# Shaping a nanobody to a BrnT family toxin

A tyrosine sits in a loop of this bacterial BrnT family toxin, with a proline and several phenylalanines close by. Around it lies a largely hydrophobic patch, the site for a 115-residue nanobody whose side chains are swapped one at a time.

Target sequence: MNVLYQLQGVEFEWDVNKAQSNLEKHGVTFEEAAEVFFDPFYQFGDATPMTNISCEQRQFIIGYSLQQRLLLVVYVERTQKNRIISARLATRTERKLYEQA

Starting nanobody: QVQLQESGGGLVQAGGSLRLSCAASGSISSLAPRTWYRQAPGKQREWVATMTGFGFIIYASSVEGRFTLSRDNAKNTVYLQMNSLKPEDTAVYYCNLKQFFKNYWGQGTQVTVSS

Folding the sequences together gives this model.
Amino acid sequence: MNVLYQLQGVEFEWDVNKAQSNLEKHGVTFEEAAEVFFDPFYQFGDATPMTNISCEQRQFIIGYSLQQRLLLVVYVERTQKNRIISARLATRTERKLYEQA
Amino acid sequence: QVQLQESGGGLVQAGGSLRLSCAASGSISSLAPRTWYRQAPGKQREWVATMTGFGFIIYASSVEGRFTLSRDNAKNTVYLQMNSLKPEDTAVYYCNLKQFFKNYWGQGTQVTVSS
Repeated sequence: MNVLYQLQGVEFEWDVNKAQSNLEKHGVTFEEAAEVFFDPFYQFGDATPMTNISCEQRQFIIGYSLQQRLLLVVYVERTQKNRIISARLATRTERKLYEQA
Repeated sequence: QVQLQESGGGLVQAGGSLRLSCAASGSISSLAPRTWYRQAPGKQREWVATMTGFGFIIYASSVEGRFTLSRDNAKNTVYLQMNSLKPEDTAVYYCNLKQFFKNYWGQGTQVTVSS
């Protein structure tokens, strides 16, 4: 079941069960994950597996939420929406990459 | 590789306006934020405004309401319209592009606001 979520004119979506599982596992809601897209200093890159399987292009974004937590969010760009797949606190290594970029 | 070129700086009286341009060339992701910074002599570089790859524009409080970012996608160029300029806006203005954990900087354009 998909959730549609709009934040400051940007459209997001996610699976409700995935969002609940992510909260239980990582302590991060997808609503907070969406906030990362508004960090003017965000970093991003490809999250697509190296496999030979043609799969939906996944990207990651690293940035601060409004709760001042540095998050790594995995998402897929869909037709005029950003589908959030997972979200977690950034690791120490990822924080260093964010700060040095 | 990415190259950025600023233009549009100059000398202007307080209360005046200038429009800065940042032309980008090379392999550029549409997701890359386009940012203006400024640096006055003897001070740390200060963030001014960012246009994100998701259509969101954010301004520093010191310039909000006076400065406007815009873009021309056909020319791969962002513009900073600076209105109601003050002497404290005097600085070298740099455009910046971040992608794939790399920062790209232009060489800067001088803006001088006389009282």

Numbering runs sequentially along each chain and follows no antibody scheme. All structures and binding outcomes here are computed predictions, with no experiments behind them.

The tyrosine is the target's Tyr42. In the starting model, the nanobody's CDR1 and CDR2 loops meet it, while framework residue Trp47 rests on the target's Pro40 and Phe41. CDR1 and CDR3 both touch the target's Phe44, on the adjoining strand. Each design makes one swap in the best nanobody so far, called the reference, which at first is the starting sequence.

1. What does L31S do in CDR1? Leu31 lies against the target's Phe44 and makes a backbone hydrogen bond to Tyr42. Predicted binding is improved, and this design becomes the reference. Ser31 keeps both interactions, while the nanobody's Phe101 loses touch with Ile62 and its Asn103 loses a hydrogen bond to the target's Ala101. The contacts don't explain the gain, though they suggest that leucine's bulk is unnecessary here.

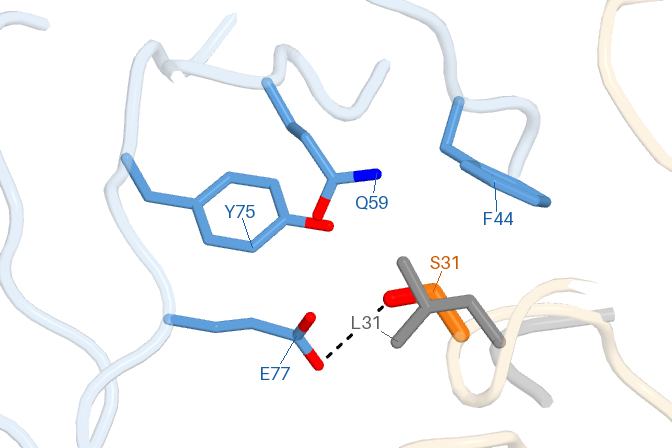
The L31S swap, with the old side chain in gray, the new one in orange and the target's Phe44, Gln59, Tyr75 and Glu77 in blue. Only one of the repeated predictions is pictured each time, with dashes for its possible hydrogen bonds; the description keeps to bonds found in a majority of the models.

2. How does S29M fare nearby? Ser29, also in CDR1, touches the target's Phe44. The design is expected to be a weaker binder. Met29 still meets that ring, and the nanobody's Pro33 joins it, but Phe100 in CDR3 trades its packing there for a backbone hydrogen bond. The longer side chain may disturb how the loops share Phe44.

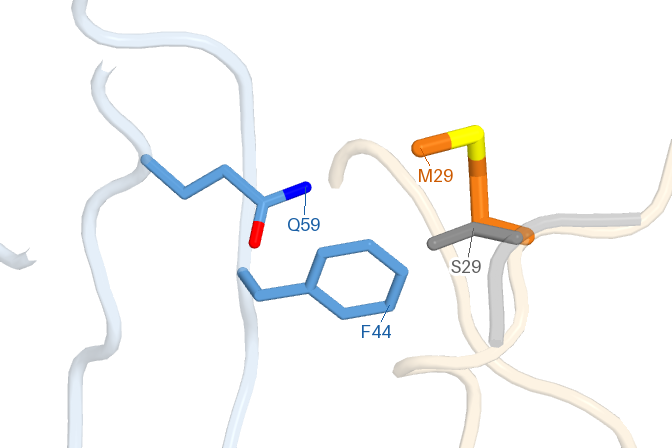
The S29M swap beside the target's Phe44 and Gln59.

3. What happens with S30N? Ser30 in CDR1 only grazes the target's Glu77. Predicted binding is sharply reduced. Asn30 finds no stable partner on the target, although the nanobody's Phe101 regains Ile62. Losing so faint a contact hardly accounts for the drop, so an effect on the shape of CDR1 is one possibility.

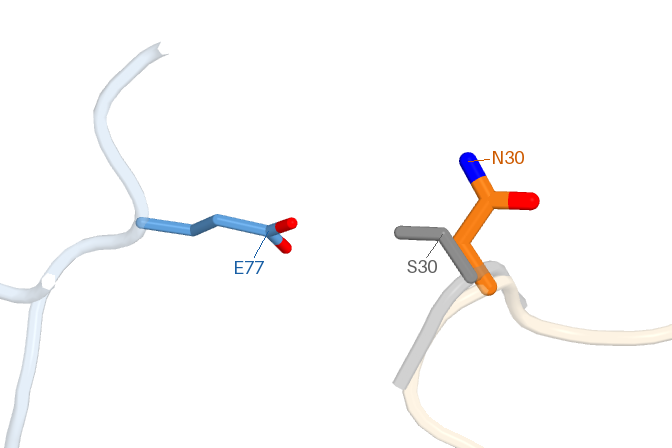
The S30N swap and the target's Glu77.

4. What does F101L change in CDR3? Phe101 nestles against the target's Gln43, Phe60 and Leu97. The result is expected to be a weaker binder. Leu101 holds the first two but no longer reaches Leu97, and new hydrogen bonds from the nanobody's Phe100 and Asn103 don't compensate. Leucine probably covers this hydrophobic surface less well than a broad ring.

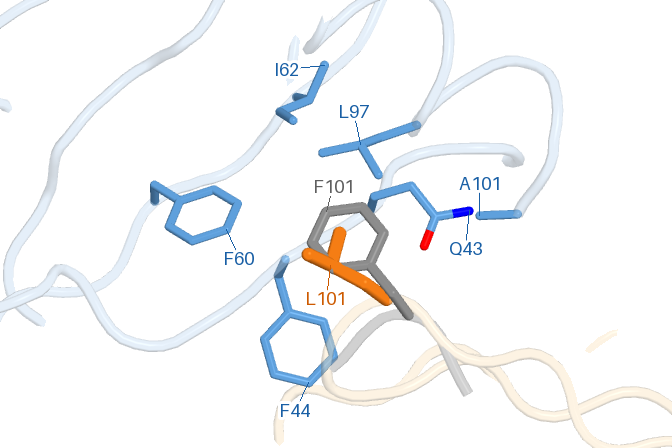
The F101L swap among the target's Gln43, Phe60, Ile62 and Leu97.

5. And F100N, one position earlier? Phe100 lies over the target's Phe44 and Gly45. Predicted binding is essentially unchanged, so the reference stays. Asn100 makes a backbone-to-backbone hydrogen bond with Phe44 and another bond to the backbone of Asp46, while the nanobody's Ala32 and Gln99 come off Phe44. With a few contacts gained elsewhere, the new bonds seem to offset the lost packing.

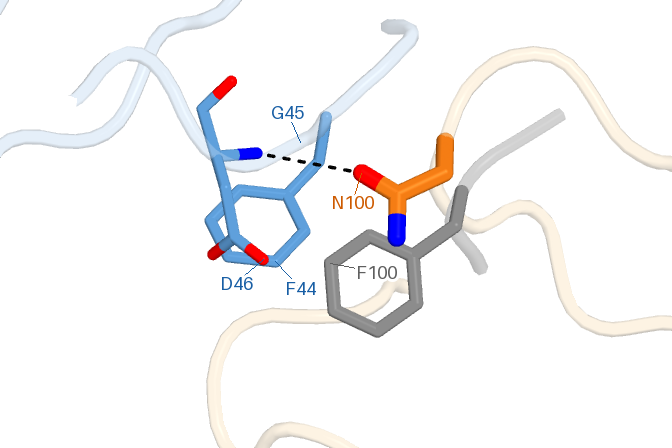
The F100N swap alongside the target's Phe44, Gly45 and Asp46.

6. What comes of F54Y in CDR2? Phe54 sits among the target's Phe37, Tyr42, Ile61 and Tyr75. This design is expected to be a much weaker binder. Its placement on the target is too uncertain to read contacts from. Tyrosine adds only a hydroxyl, but a snug hydrophobic pocket may offer that group neither room nor a partner.

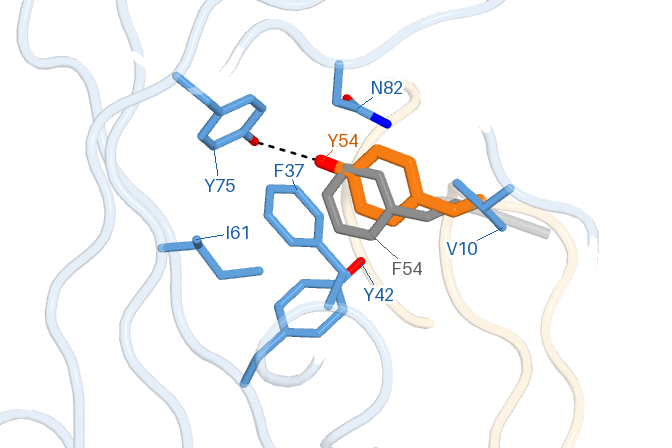
The F54Y swap with the target's Phe37, Tyr42, Ile61 and Tyr75.

7. How does the interface respond to T52I? Thr52, in CDR2, leans on the target's Tyr42. Predicted binding is greatly reduced, and the model gives no reliable arrangement of the two proteins. Isoleucine keeps threonine's branching but is larger and lacks the hydroxyl. Either difference could unsettle the loop where its neighbor Gly53 bonds to Tyr42.

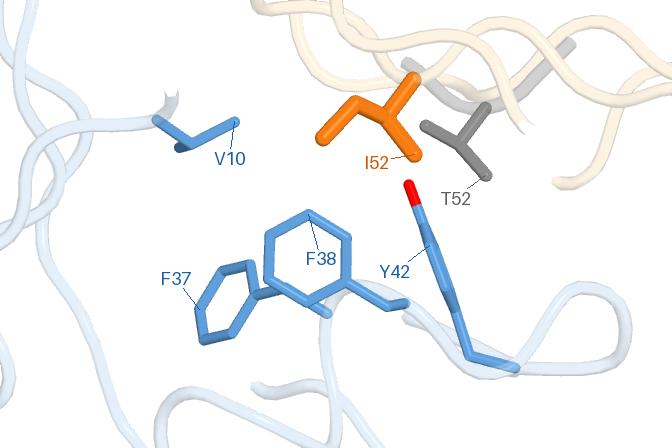
The T52I swap near the target's Phe37, Phe38 and Tyr42.

8. What is the effect of F56W? Phe56 in CDR2 rests against the target's Gln8 and Phe38. The swap is expected to give a weaker binder. Trp56 touches the same pair, and the nanobody's Pro33 and Phe100 gain interactions with Phe44. The contacts leave the decline unexplained, though the larger ring finds no extra partner and may fit awkwardly.

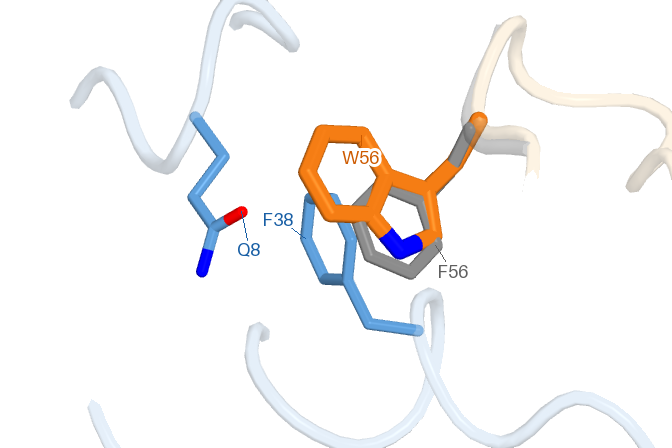
The F56W swap beside the target's Gln8 and Phe38.

9. Where does N103Y lead? In the reference, Asn103 of CDR3 just brushes Ala101, the target's last residue. Predicted binding is much reduced, with no trustworthy model of the complex. The old contact is too slight to explain this. A large ring might crowd the end of the target or alter how CDR3 folds.

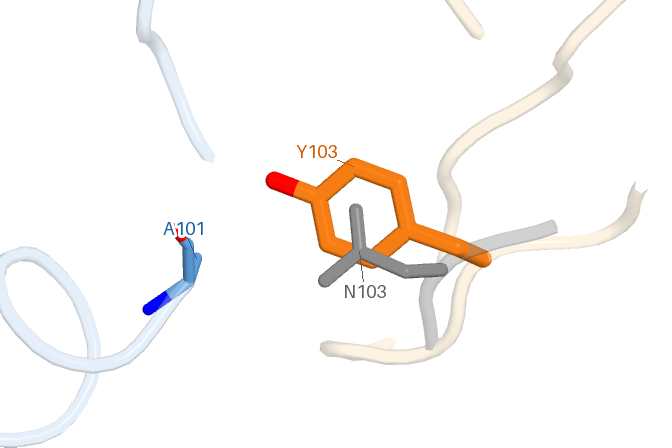
The N103Y swap and the target's Ala101.

10. What about I58E? Ile58 in CDR2 presses on the target's Pro40, as do the nanobody's Trp47 and Thr50. The design is expected to be a weaker binder. Glu58 still touches the proline but gains no hydrogen bond or salt bridge. It likely pays a price for holding a charge against a nonpolar surface.

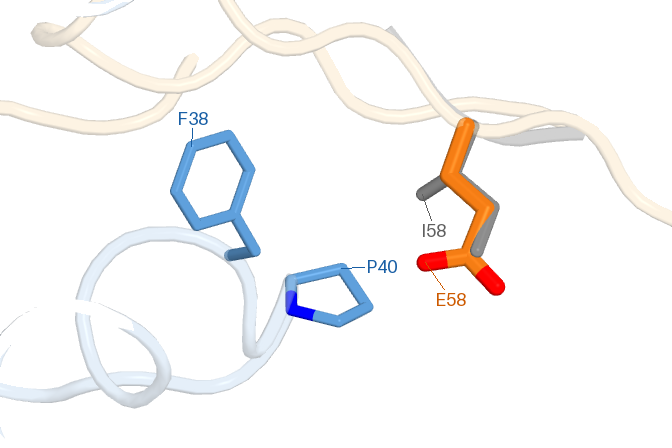
The I58E swap near the target's Phe38 and Pro40.

11. How does F54L play out? The swap replaces the CDR2 ring that contacts the target's Phe37, Tyr42, Ile61 and Tyr75. Predicted binding is heavily reduced, and the nanobody cannot be placed with confidence. Leucine is hydrophobic too, but shorter and not flat. Taken with F54Y, this suggests that the pocket selects for shape as well as greasiness.

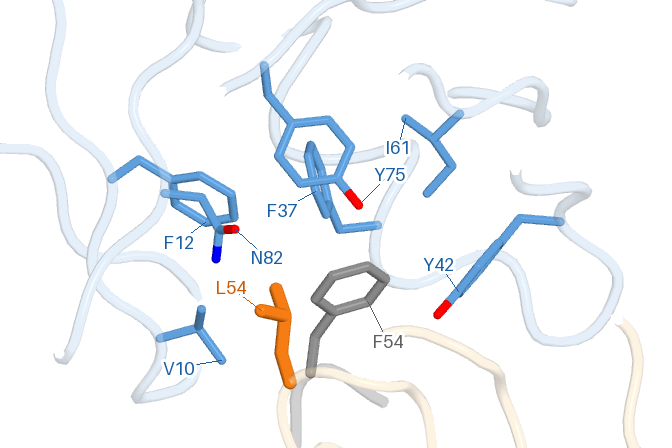
The F54L swap amid the target's Val10, Phe37, Tyr42, Ile61 and Tyr75.

12. What follows from F101M? The reference's Phe101 contacts the target's Gln43, Phe60 and Leu97. Here, too, the design is expected to be a weaker binder. Met101 keeps all three partners and adds Ile62, plus a backbone hydrogen bond to Phe44, so missing contacts are not the explanation. Since leucine also falls short, a rigid aromatic ring may be what suits this surface.

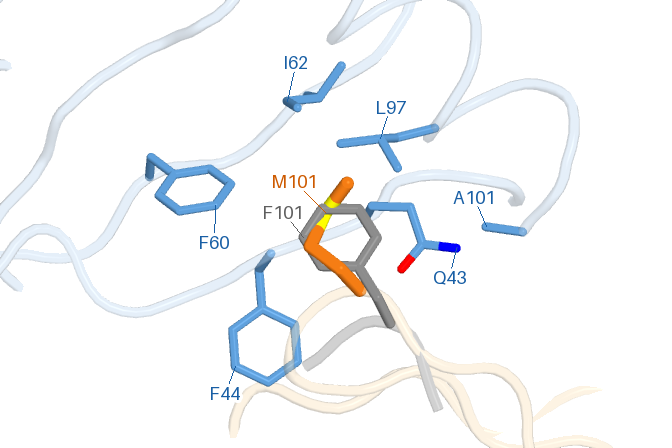
The F101M swap with the target's Gln43, Phe44, Phe60, Ile62 and Leu97.

13. What difference does S29T make? It adds a methyl group to the CDR1 serine that meets the target's Phe44. Predicted binding is reduced. Thr29 only skims the ring, despite being larger. Branching next to the backbone may keep it from settling as serine does.

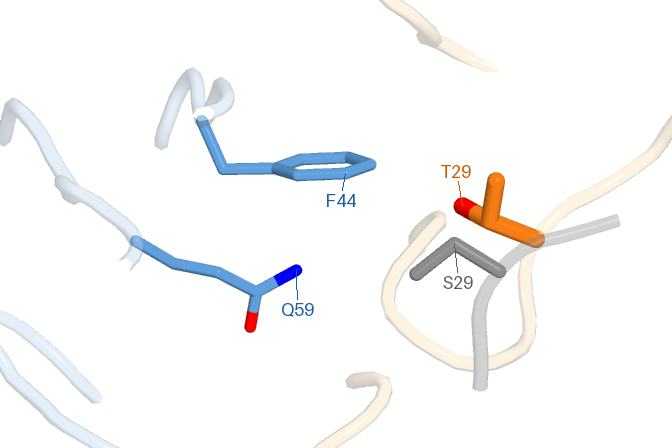
The S29T swap next to the target's Phe44 and Gln59.

14. How does F56H turn out? Phe56 lies against the target's Gln8 and Phe38, one polar and one aromatic. This design is expected to be a stronger binder and takes over as the reference, carrying Ser31 with it. His56 retains both contacts and adds a hydrogen bond to Gln8. A compact ring with polar nitrogens seems to serve this mixed spot better than phenylalanine or bulky tryptophan.

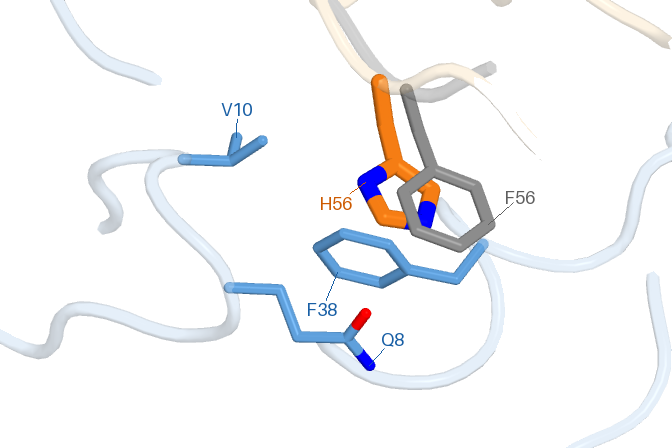
The F56H swap with the target's Gln8, Val10 and Phe38.

15. What does S29G bring? It removes the side chain that Ser29 sets against the target's Phe44. Predicted binding is reduced. Gly29 hardly reaches the ring, although the nanobody's Ser30 now hydrogen-bonds to Glu77 and its Ser31 to Gln59 and Tyr75. Lost packing or a looser loop may outweigh those bonds. With methionine and threonine also behind, serine appears to be the best fit.

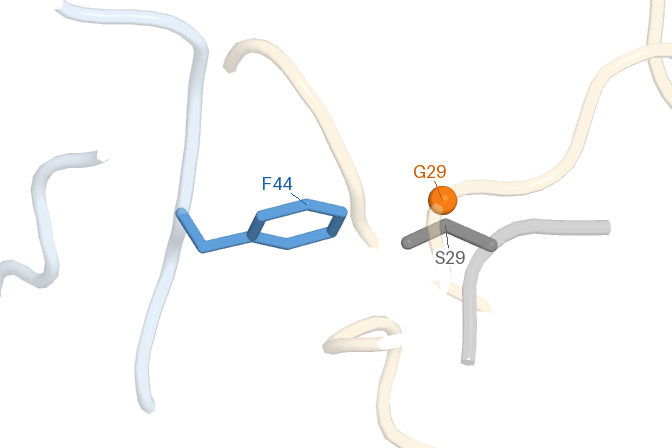
The S29G swap and the target's Phe44.

16. What is the result of T52Y? Thr52 is the small CDR2 residue tucked against the target's Tyr42. The design is expected to be a far weaker binder, and no dependable binding position emerges. As with isoleucine, a larger side chain has replaced threonine, which points to tight space or to a role for threonine in shaping the loop.

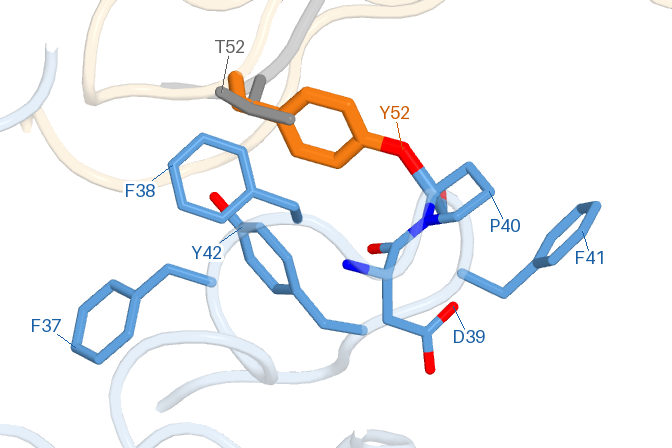
The T52Y swap along the target's stretch from Phe37 to Tyr42.

17. How does F100Y compare? Phe100 in CDR3 covers the target's Phe44 and Gly45. Predicted binding is improved, and Tyr100 joins Ser31 and His56 in the new reference. The ring keeps both contacts, while across the interface Ser31 gains a hydrogen bond to the target's Gln59. The new hydroxyl has no evident partner, so the benefit may be indirect. The asparagine result also suggests that polar groups are comfortable here.

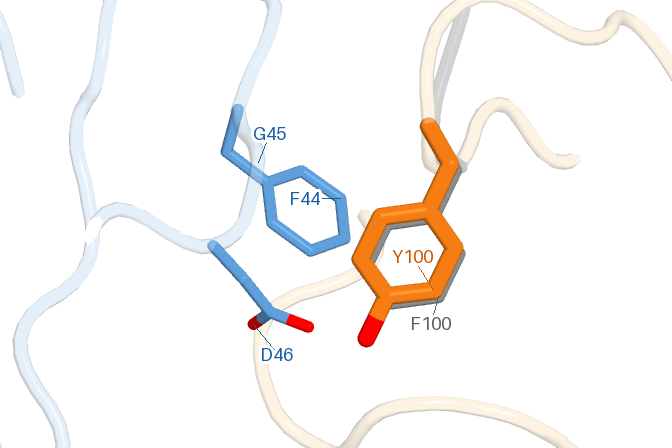
The F100Y swap over the target's Phe44, Gly45 and Asp46.

18. What does F54L do with His56 and Tyr100 in place? Phe54 still contacts the target's Phe37, Tyr42, Ile61 and Tyr75. Predicted binding is again sharply reduced, so the reference stands. This time the contacts can be read: Leu54 touches Val10 and Phe37 but loses Tyr42, Ile61 and Tyr75. That supports the idea that leucine cannot span the pocket.

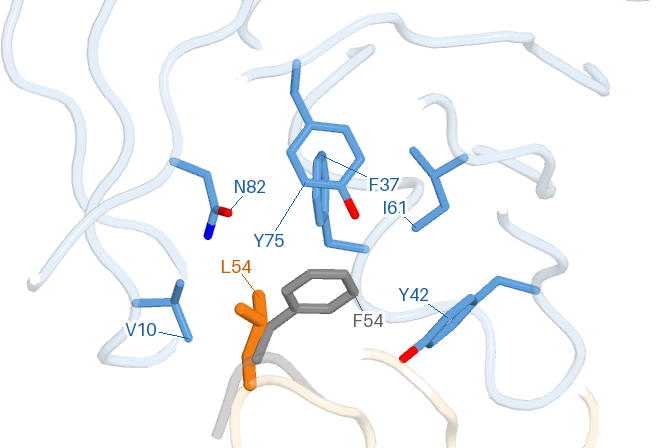
The F54L swap with the target's Val10, Phe37, Tyr42, Ile61, Tyr75 and Asn82.

The best design overall is number 17, which carries L31S, F56H and F100Y. It is expected to be a much stronger binder than the starting nanobody, though confidence in its modelled interface is only moderate.

Final nanobody: QVQLQESGGGLVQAGGSLRLSCAASGSISSSAPRTWYRQAPGKQREWVATMTGFGHIIYASSVEGRFTLSRDNAKNTVYLQMNSLKPEDTAVYYCNLKQYFKNYWGQGTQVTVSS

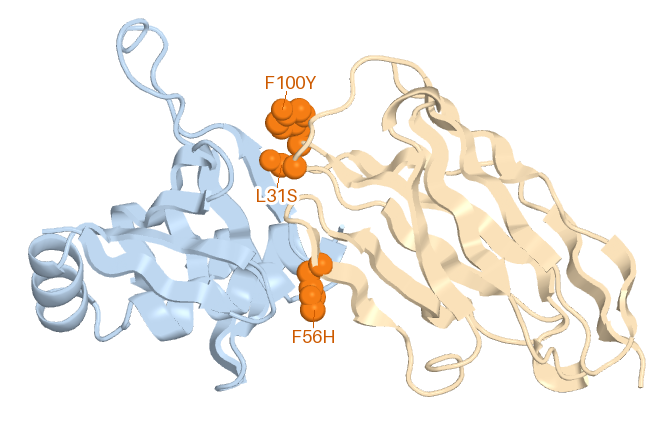
The final complex, with the target in pale blue, the nanobody in pale orange and the side chains that differ from the start as orange spheres.

So what does this target want from a binder? The predictions favor an interface built around its Tyr42 and Phe44. The nanobody's Ser31 and Gly53 make backbone hydrogen bonds to Tyr42, with Pro33, Thr52 and Phe54 packed around it. Phenylalanine is preferred both at position 54, among the target's Phe37, Tyr42, Ile61 and Tyr75, and at 101, against Gln43, Phe60, Ile62 and Leu97. Nonpolar Ile58 helps Trp47 and Thr50 cover the target's Pro40.

Elsewhere, the models favor small or partly polar side chains on the nanobody: serines at 29, 30 and 31, threonine at 52, histidine at 56 to meet the target's Gln8, and tyrosine at 100 over its Phe44 and Gly45.

They argue most strongly against a hydroxyl or a missing ring at 54, extra bulk at 52, asparagine at 30 and tyrosine at 103. Tryptophan at 56, glutamate at 58, flexible replacements for the ring at 101 and the alternatives tried at 29 carry smaller predicted costs. Several of those designs gain contacts and still fall behind, so the fit of each side chain seems to matter more than how many neighbors it touches.